A strand arginine, flanked by hydrophobic residues and a tyrosine, is the most distinctive residue of this site on the murein hydrolase activator NlpD from Betaproteobacteria. The binder is a nanobody. All structures and outcomes here are computed, not measured: each mutant is judged on its predicted complex and how well the modelled interface scores.

Target sequence: MAWAWPTEGKMTKGYSDSNKGIEISGRMGQPVLAAGDGKVVYSGAGLRGYGKLIIIKHNKTFLSAYAHNSQLLVKEGQTVKKGQKIAEMGNTDADQVKLHFEIRRYGKPVDPMQYLEHKS

Starting nanobody: QVQLQESGGGLVQAGGSLRLSCAASERNSSIYLMGWFRQAPGREREFLAQIYLTVPLDYYAESVKDRTTISRDNAKNTVYLEMNNLNADDTGIYFCAASDIFFAYRESDYQYWGQGTQVTVSS

A model of the two together, with the target as the first chain:
Amino acid sequence: MAWAWPTEGKMTKGYSDSNKGIEISGRMGQPVLAAGDGKVVYSGAGLRGYGKLIIIKHNKTFLSAYAHNSQLLVKEGQTVKKGQKIAEMGNTDADQVKLHFEIRRYGKPVDPMQYLEHKS
Amino acid sequence: QVQLQESGGGLVQAGGSLRLSCAASERNSSIYLMGWFRQAPGREREFLAQIYLTVPLDYYAESVKDRTTISRDNAKNTVYLEMNNLNADDTGIYFCAASDIFFAYRESDYQYWGQGTQVTVSS
């Protein structure tokens, strides 16, 4: 599958042993977009440290997670398209306004920079 | 405290199927998922499958995904592992495990373990 960037902004933290995804700074309320087609399997705030969180299952192999949102715009069970607005950026369970974005392959965290399309 | 009890092991014939059950002694709201591992004699314990208790996610080890199904019955606090087309390499001790880490992906992410149930595949 082809992965789109989930939001605009500067990447302030990369994938590492201590960070299971990437972090992108931006403005409160900034659009957060689905990085690919899929089904929303989680939309809520029940996972400590993630704030308001969306998880999308794309296929048998991949899911993506979108953390720290100020507003969730999609519900569990909903089908989404790549590039669809699914949330608004926030700072829930975070020190600053940002998106924390993860890609997981068979549940294992992977470096999203290896999958996201190159910016021109 | 969560305690896990596997059942359904024993002797099975090659080419046959098995269905294992793992009953949890109590529902623990901090447990996000349960999984199955196995250990063949003289080998490291290997991951087989995991299933989430409250969201529709499950994952399988690549080596077994085409003949294995993990499922759950929340009313009984029980998860199941079905495996088809068994061969001698499937002989081992099968363990149920549970995790309070939502994004668990490795053995060290599982905090609760059953005692294991022996599965022996005969020719």
């Amino acid at each position: 599958m082809a992965w789109a960037w989930p939001t605009e902004g500067k990447m302030t933290k990369g994938y590492s042993d201590s960070n299971k995804g990437i972090e992108i700074s931006g403005r409160m309320g900034q659009p957060v977009l689905a990085a690919g087609d899929g089904k929303v399997v989680y939309s809520g705030a029940g996972l400590r440290g993630y704030g308001k969180l969306i998880i999308i299952k794309h296929n048998k192999t991949f899911l993506s997670a979108y953390a720290h949102n100020s507003q969730l715009l999609v519900k569990e069970g909903q089908t989404v398209k790549k590039g669809q607005k699914i949330a608004e950026m926030g700072n829930t369970d975070a020190d600053q306004v940002k998106l924390h974005f993860e890609i997981r392959r068979y549940g294992k965290p992977v470096d999203p920079m290896q999958y996201l399309e190159h910016k021109s | 405290q969560v305690q896990l009890q596997e059942s359904g092991g024993g002797l099975v014939q090659a080419g046959g199927s098995l269905r294992l059950s793992c009953a949890a002694s109590e529902r623990n709201s901090s447990i996000y998922l349960m999984g199955w591992f196995r250990q063949a004699p003289g080998r490291e314990r290997e991951f087989l499958a995991q299933i989430y208790l409250t969201v529709p996610l499950d994952y399988y080890a690549e080596s077994v995904k085409d003949r294995t199904t993990i499922s759950r019955d929340n009313a009984k606090n029980t998860v199941y592992l079905e495996m088809n087309n068994l061969n001698a390499d499937d002989t081992g001790i099968y363990f149920c495990a549970a995790s309070d880490i939502f994004f668990a992906y490795r053995e060290s992410d599982y905090q609760y373990w059953g005692q294991g149930t022996q599965v022996t595949v005969s020719s």

Numbering runs sequentially along each chain, so it does not follow antibody conventions. The arginine is target R104. In the starting model, binder F103, in CDR3, packs on it and on target Y50 and I55, while the backbone of F103 hydrogen-bonds to it. On either side in the same loop, binder F102 covers target L47 and I55, and binder Y105 lies against target K108 and P109. CDR2 contributes P56 on target V41, L57 on target V41, K57 and L63, and Y59 on target Y106 and G107. From CDR1, binder Y32 reaches target L47. The starting nanobody is the first current lead.

## Trial 1: L57I + F103L + Y105S

This mutant changes one CDR2 residue and two CDR3 residues. It is far inferior to the current lead by the score, and the lead stays. L57 had packed on target V41, K57 and L63, F103 on target Y50, I55 and R104, and Y105 on target K108 and P109. The model no longer places any of the three with confidence. Losing two aromatic rings may be part of the reason, but the substitutions cannot be separated.

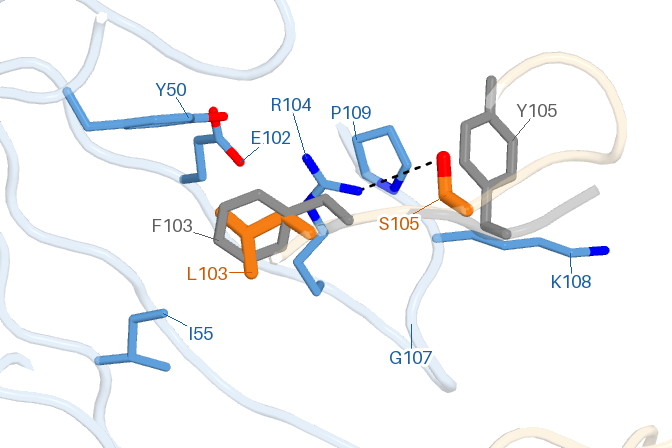
F103L and Y105S near target R104, K108 and P109, with old side chains gray, new ones orange and target residues blue. Only one of the repeated predictions is pictured each time, with dashes for its possible hydrogen bonds; the description keeps to bonds found in a majority of the models.

## Trial 2: Y32A + F102R + A104T

Here one substitution falls in CDR1 and two in CDR3. The modelled interface deteriorates severely, so the current lead is kept. Y32 and F102 had both packed on target L47, with F102 also covering target I55; A104 had no steady contact. None of the new residues has a dependable position. A charged arginine is probably a poor replacement for a phenylalanine facing leucine and isoleucine, though Y32A also removes a ring and either could be responsible.

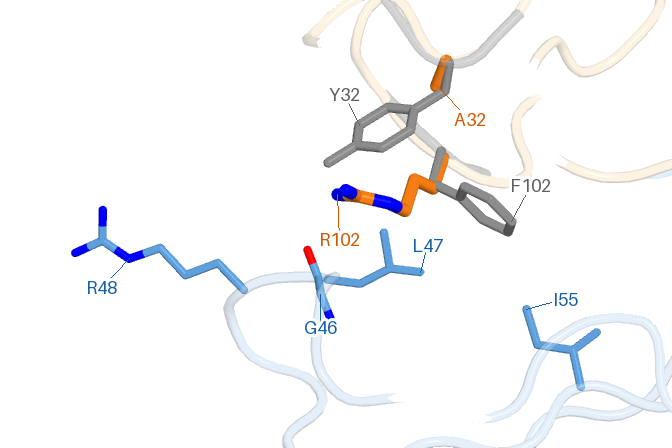
Y32A and F102R, laid onto the earlier design's pose, near target L47 and I55.

## Trial 3: Y105Q

A single CDR3 substitution exchanges tyrosine for glutamine. It is predicted to be very harmful, and the current lead remains. Y105 had packed on target K108 and P109, whereas Q105 cannot be placed reliably. Nothing else changes, so the loss belongs to this position. Glutamine is polar but has no aromatic ring, which suggests that the ring matters against the proline and the lysine's carbon chain.

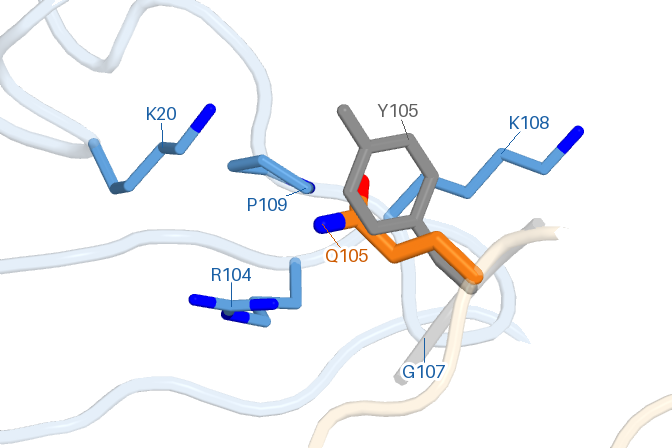
Y105Q beside target K108 and P109.

## Trial 4: D58W + F103K

This mutant pairs a CDR2 substitution with one in CDR3. It is expected to be a much weaker binder than the current lead, which is retained. D58 had made only marginal contact with target K57, while F103 had packed on target Y50, I55 and R104 and bonded to R104 through its backbone. The new model supports neither residue's placement. Lysine would bring positive charge towards target R104, a likely handicap, but the effect of D58W is not isolated.

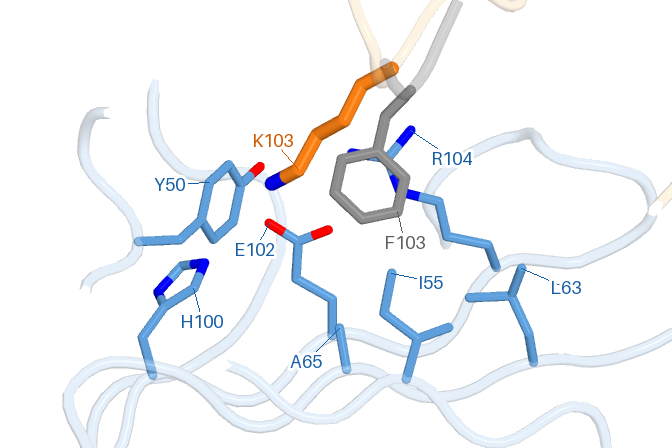
F103K, laid onto the earlier design's pose, near target Y50, I55 and R104.

## Trial 5: D58Y + Y59P + A104M

Two neighbouring CDR2 residues and one CDR3 residue change together. By the score the mutant is far inferior, and it is not carried forward. Y59 had packed on target Y106 and G107, D58 had only grazed target K57, and A104 had lacked a steady contact. All three positions are now uncertain. Proline removes the aromatic ring at 59 and restricts the backbone, a plausible cause that the two companion substitutions leave unproven.

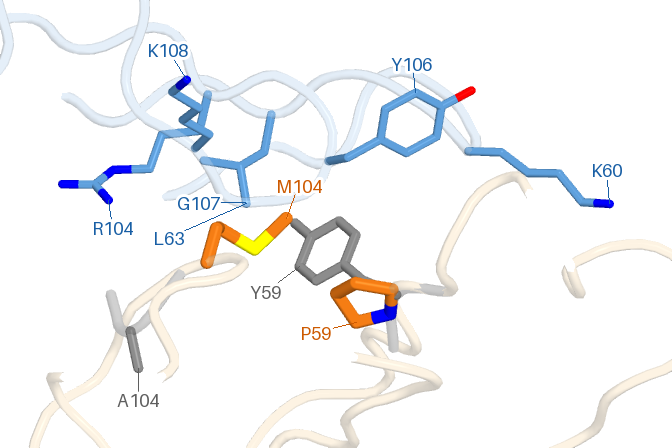
Y59P and A104M, laid onto the earlier design's pose, near target Y106, G107 and K108.

## Trial 6: L57I + F102Y

One hydrophobic residue in CDR2 is exchanged for its isomer, and a CDR3 phenylalanine gains a hydroxyl. The modelled interface again deteriorates sharply, leaving the current lead in place. L57 had covered target V41, K57 and L63, and F102 had covered target L47 and I55; neither replacement has a trustworthy pose. Tyrosine's polar hydroxyl may suit the hydrophobic L47 and I55 poorly, but L57I could equally be at fault.

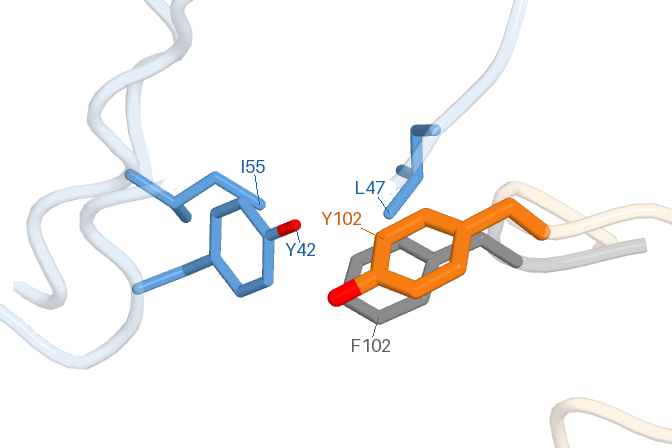
F102Y near target Y42, L47 and I55.

## Trial 7: Y59N + F103L

This mutant replaces an aromatic residue in CDR2 and another in CDR3. It is superior to the current lead by the score and becomes the new lead. N59 keeps the packing of Y59 on target Y106 and G107 and adds a hydrogen bond to target K57. L103 keeps the backbone hydrogen bond to target R104 and packs on that arginine, but no longer on target Y50 or I55. The new polar contact at 59 may account for the gain, although the pair is tested only together.

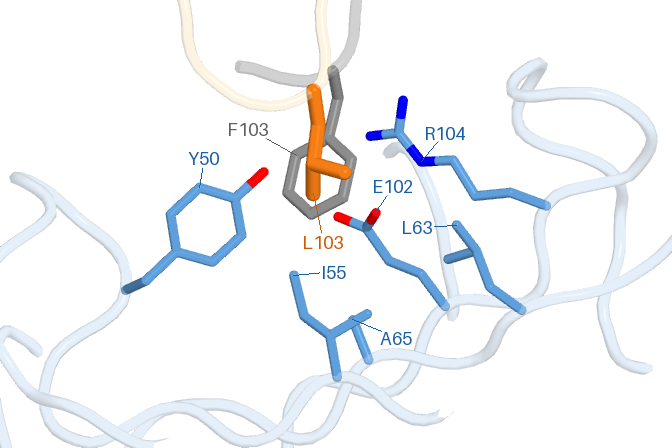
F103L near target Y50, I55 and R104.

## Trial 8: F102L

The single substitution shortens a CDR3 phenylalanine to leucine. The mutant is expected to be a weaker binder, by a clear but not extreme margin, and the current lead stands. F102 had packed on target L47 and I55; L102 keeps L47, loses I55 and touches target Y42 instead. Elsewhere, the hydrogen bond from N59 to target K57 disappears. Hydrophobicity alone therefore seems insufficient here, and the broader aromatic ring appears to be preferred.

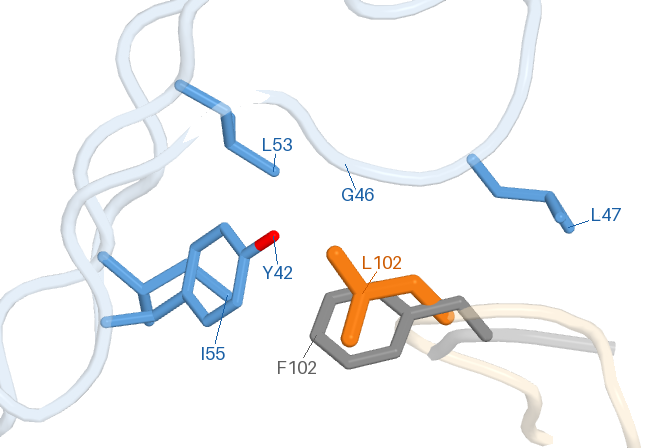
F102L near target Y42, L47 and I55.

## Trial 9: L103F + Y105I

Position 103 returns to its starting phenylalanine while Y105 becomes isoleucine. The combination is predicted to be strongly harmful, so the current lead is unchanged. L103 had bonded to target R104 through its backbone and packed on it, and Y105 had packed on target K20, K108 and P109. Both replacements lose a confident placement. Since F103 was accommodated in the starting model, suspicion falls on the missing ring at 105, without proof.

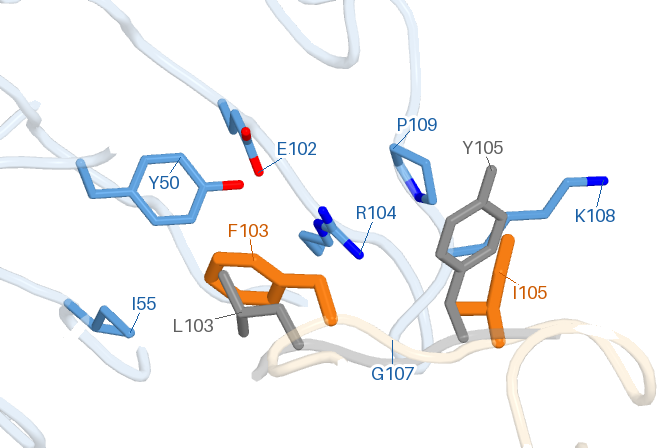
L103F and Y105I near target R104, K108 and P109.

## Trial 10: V55I

In CDR2, valine becomes isoleucine, one carbon larger. The modelled interface improves greatly, and this mutant is the new current lead. V55 had packed on target Y42, and I55 does the same. The neighbouring D58 now forms a hydrogen bond from its backbone to target K57. The extra hydrophobic surface may fill the contact with the tyrosine better, but the listed contacts hardly explain so large a gain.

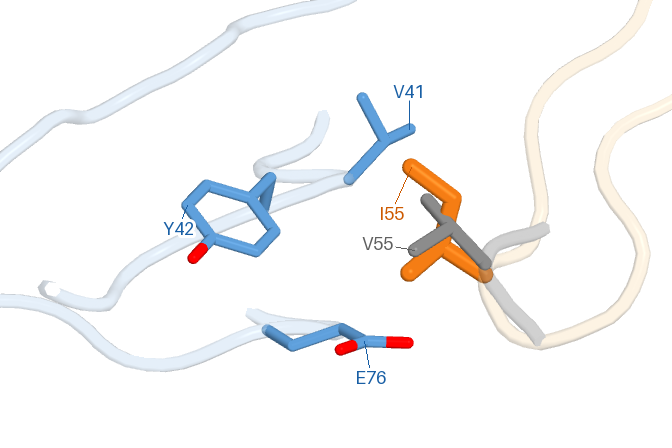
V55I near target V41, Y42 and E76.

## Trial 11: P56R + L103S

A CDR2 proline becomes arginine and a CDR3 leucine becomes serine. This mutant is far inferior by the score, and the lead is kept. P56 had packed on target V41 and E76. L103, in the current lead, had packed on target Y50, I55 and R104, with its backbone bonded to R104. Neither new side chain is placed confidently. Serine is small and polar, so it probably covers the hydrophobic part of this surface poorly; the share due to P56R is unknown.

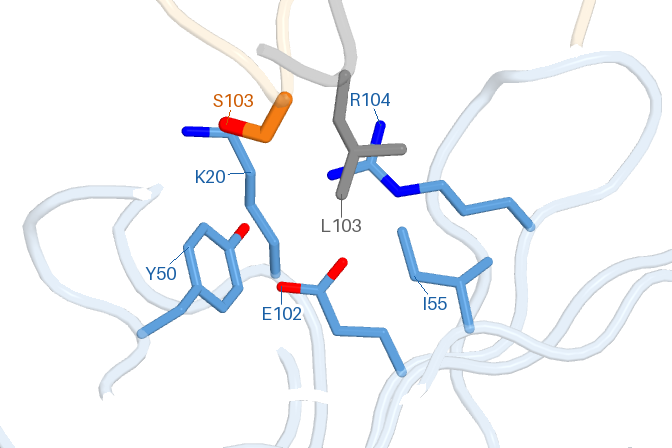
L103S near target Y50, I55 and R104.

## Trial 12: D58E + D100R + L103F

CDR2 receives a longer acid, while CDR3 receives an arginine and the starting phenylalanine at 103. The mutant is superior by the score and becomes the current lead. E58 retains the backbone hydrogen bond to target K57, R100 has no more steady contact than D100 had, and F103 matches the contacts of L103 on target Y50, I55 and R104, including the backbone bond. F102 loses touch with target Y42, and Y105 with target K20. These contacts do not explain the improvement, nor can it be assigned to one substitution.

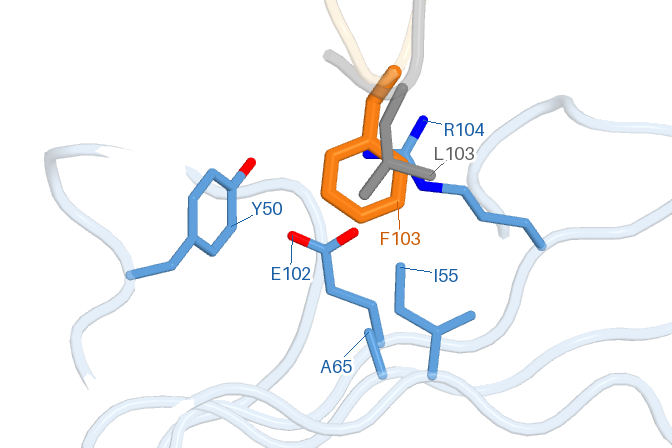
L103F near target Y50, I55 and R104.

## Trial 13: I55M + N59R

Both substitutions lie in CDR2. The modelled interface is much worse, and the current lead is not replaced. I55 had packed on target Y42; N59 had hydrogen-bonded to target K57 and packed on target Y106 and G107. The prediction fixes neither new side chain. Arginine next to target K57 sets like charges against each other, a likely problem, but I55M may also contribute.

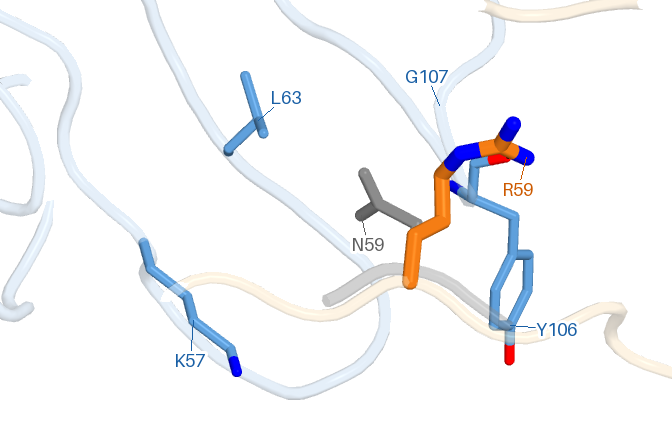
N59R near target K57, Y106 and G107.

## Trial 14: T54S + F102Y

A small CDR2 residue loses a methyl group, and F102 again gains a hydroxyl. The mutant is predicted to be a far weaker binder, so the lead remains. Y102 still packs on target L47 and I55, just as F102 did. T54 had only brushed target E76, and S54 has no steady contact. The wider losses are in CDR2: I55 leaves target Y42, and P56 leaves target V41 and E76. The contacts do not show which substitution causes this.

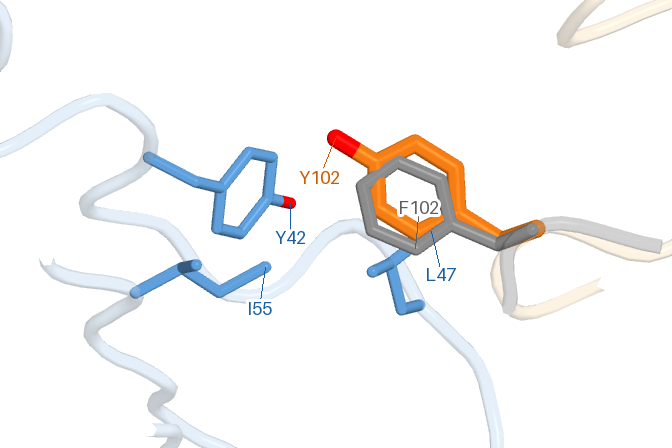
F102Y near target Y42, L47 and I55.

## Trial 15: L57K + F102M

Lysine enters CDR2 and methionine enters CDR3. The outcome is a severe deterioration of the modelled interface, and the current lead continues. L57 had packed on target V41, K57 and L63, and F102 on target L47 and I55; confidence in both positions is lost. A lysine facing target K57 and two hydrophobic residues is probably unfavorable, but F102M also removes a ring, so the blame remains shared.

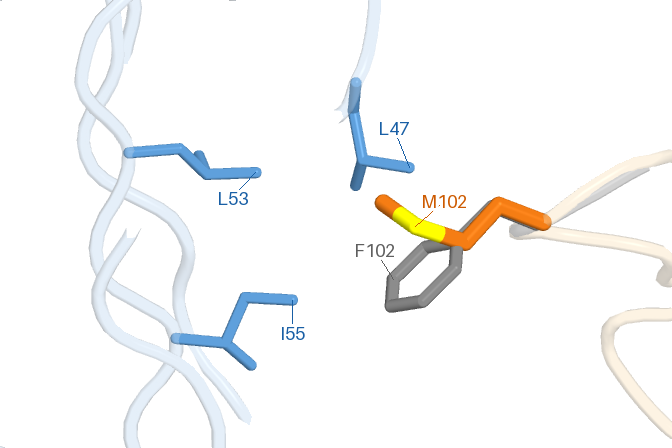
F102M, laid onto the earlier design's pose, near target L47 and I55.

## Trial 16: N59Y

This substitution alone restores the starting tyrosine at CDR2 position 59. It is predicted to be very harmful, and the current lead is retained. Y59 still packs on target Y106 and G107 and adds target L63, while E58 gains a salt bridge with target K57. Against that, the hydrogen bond from N59 to K57 is lost, as are the contacts of I55 with target Y42 and of P56 with target V41 and E76. The bulkier ring may disturb the rest of CDR2.

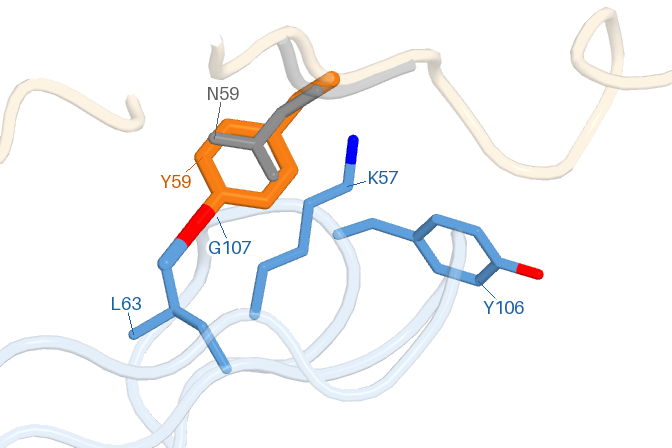
N59Y near target K57, L63, Y106 and G107.

## The resulting design

The best design overall is the mutant from trial 12. It differs from the start by V55I + D58E + Y59N + D100R, with phenylalanine again at 103, and is far superior to it by the score.

Final design: QVQLQESGGGLVQAGGSLRLSCAASERNSSIYLMGWFRQAPGREREFLAQIYLTIPLENYAESVKDRTTISRDNAKNTVYLEMNNLNADDTGIYFCAASRIFFAYRESDYQYWGQGTQVTVSS

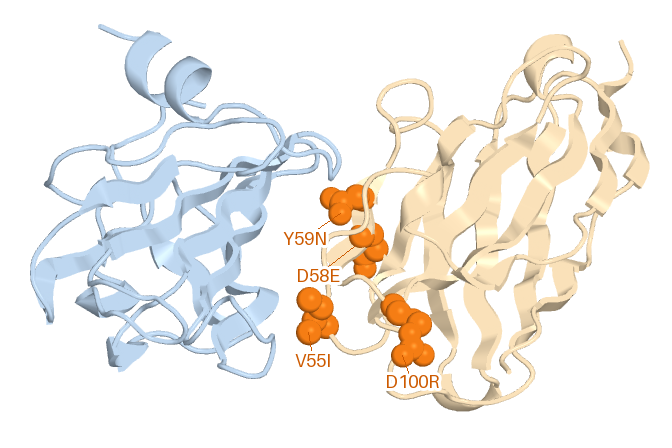
The whole final complex, with the target pale blue, the binder pale orange and the side chains that differ from the start as orange spheres.

## What this target wants from a binder

The predictions favor a hydrophobic CDR3 centred on target R104. At 103, both phenylalanine and leucine occur in successful designs, and both keep the backbone bond to R104; serine and lysine appear only in failing combinations. At 102, phenylalanine is favored over target L47 and I55. Leucine alone is worse there, and tyrosine, methionine and arginine fail in company. At 105, tyrosine is best kept against target K108 and P109: glutamine fails alone, and serine and isoleucine fail in combinations.

In CDR2, isoleucine at 55 is clearly preferred to valine beside target Y42, while methionine is doubtful. Asparagine at 59 suits target K57, Y106 and G107, and returning to tyrosine is costly in the final context; arginine and proline there also accompany losses. Leucine at 57 is the safest choice over target V41, K57 and L63, since every mutant that changes it fails, though never alone. Proline at 56 and tyrosine at 32 likewise look worth keeping, on thinner evidence. Glutamate at 58 and arginine at 100 belong to the best design, but their separate value is unresolved.

Two framework residues, never varied, also contribute to the final model: binder E62 forms a salt bridge with target R105 and packs on target Y106, which binder K65 also touches. Overall, the predictions favor aromatic and aliphatic side chains over the hydrophobic patches and a compact polar one near target K57. They advise against adding positive charge beside target K57 or R104, and against trimming the CDR3 rings at 102 and 105.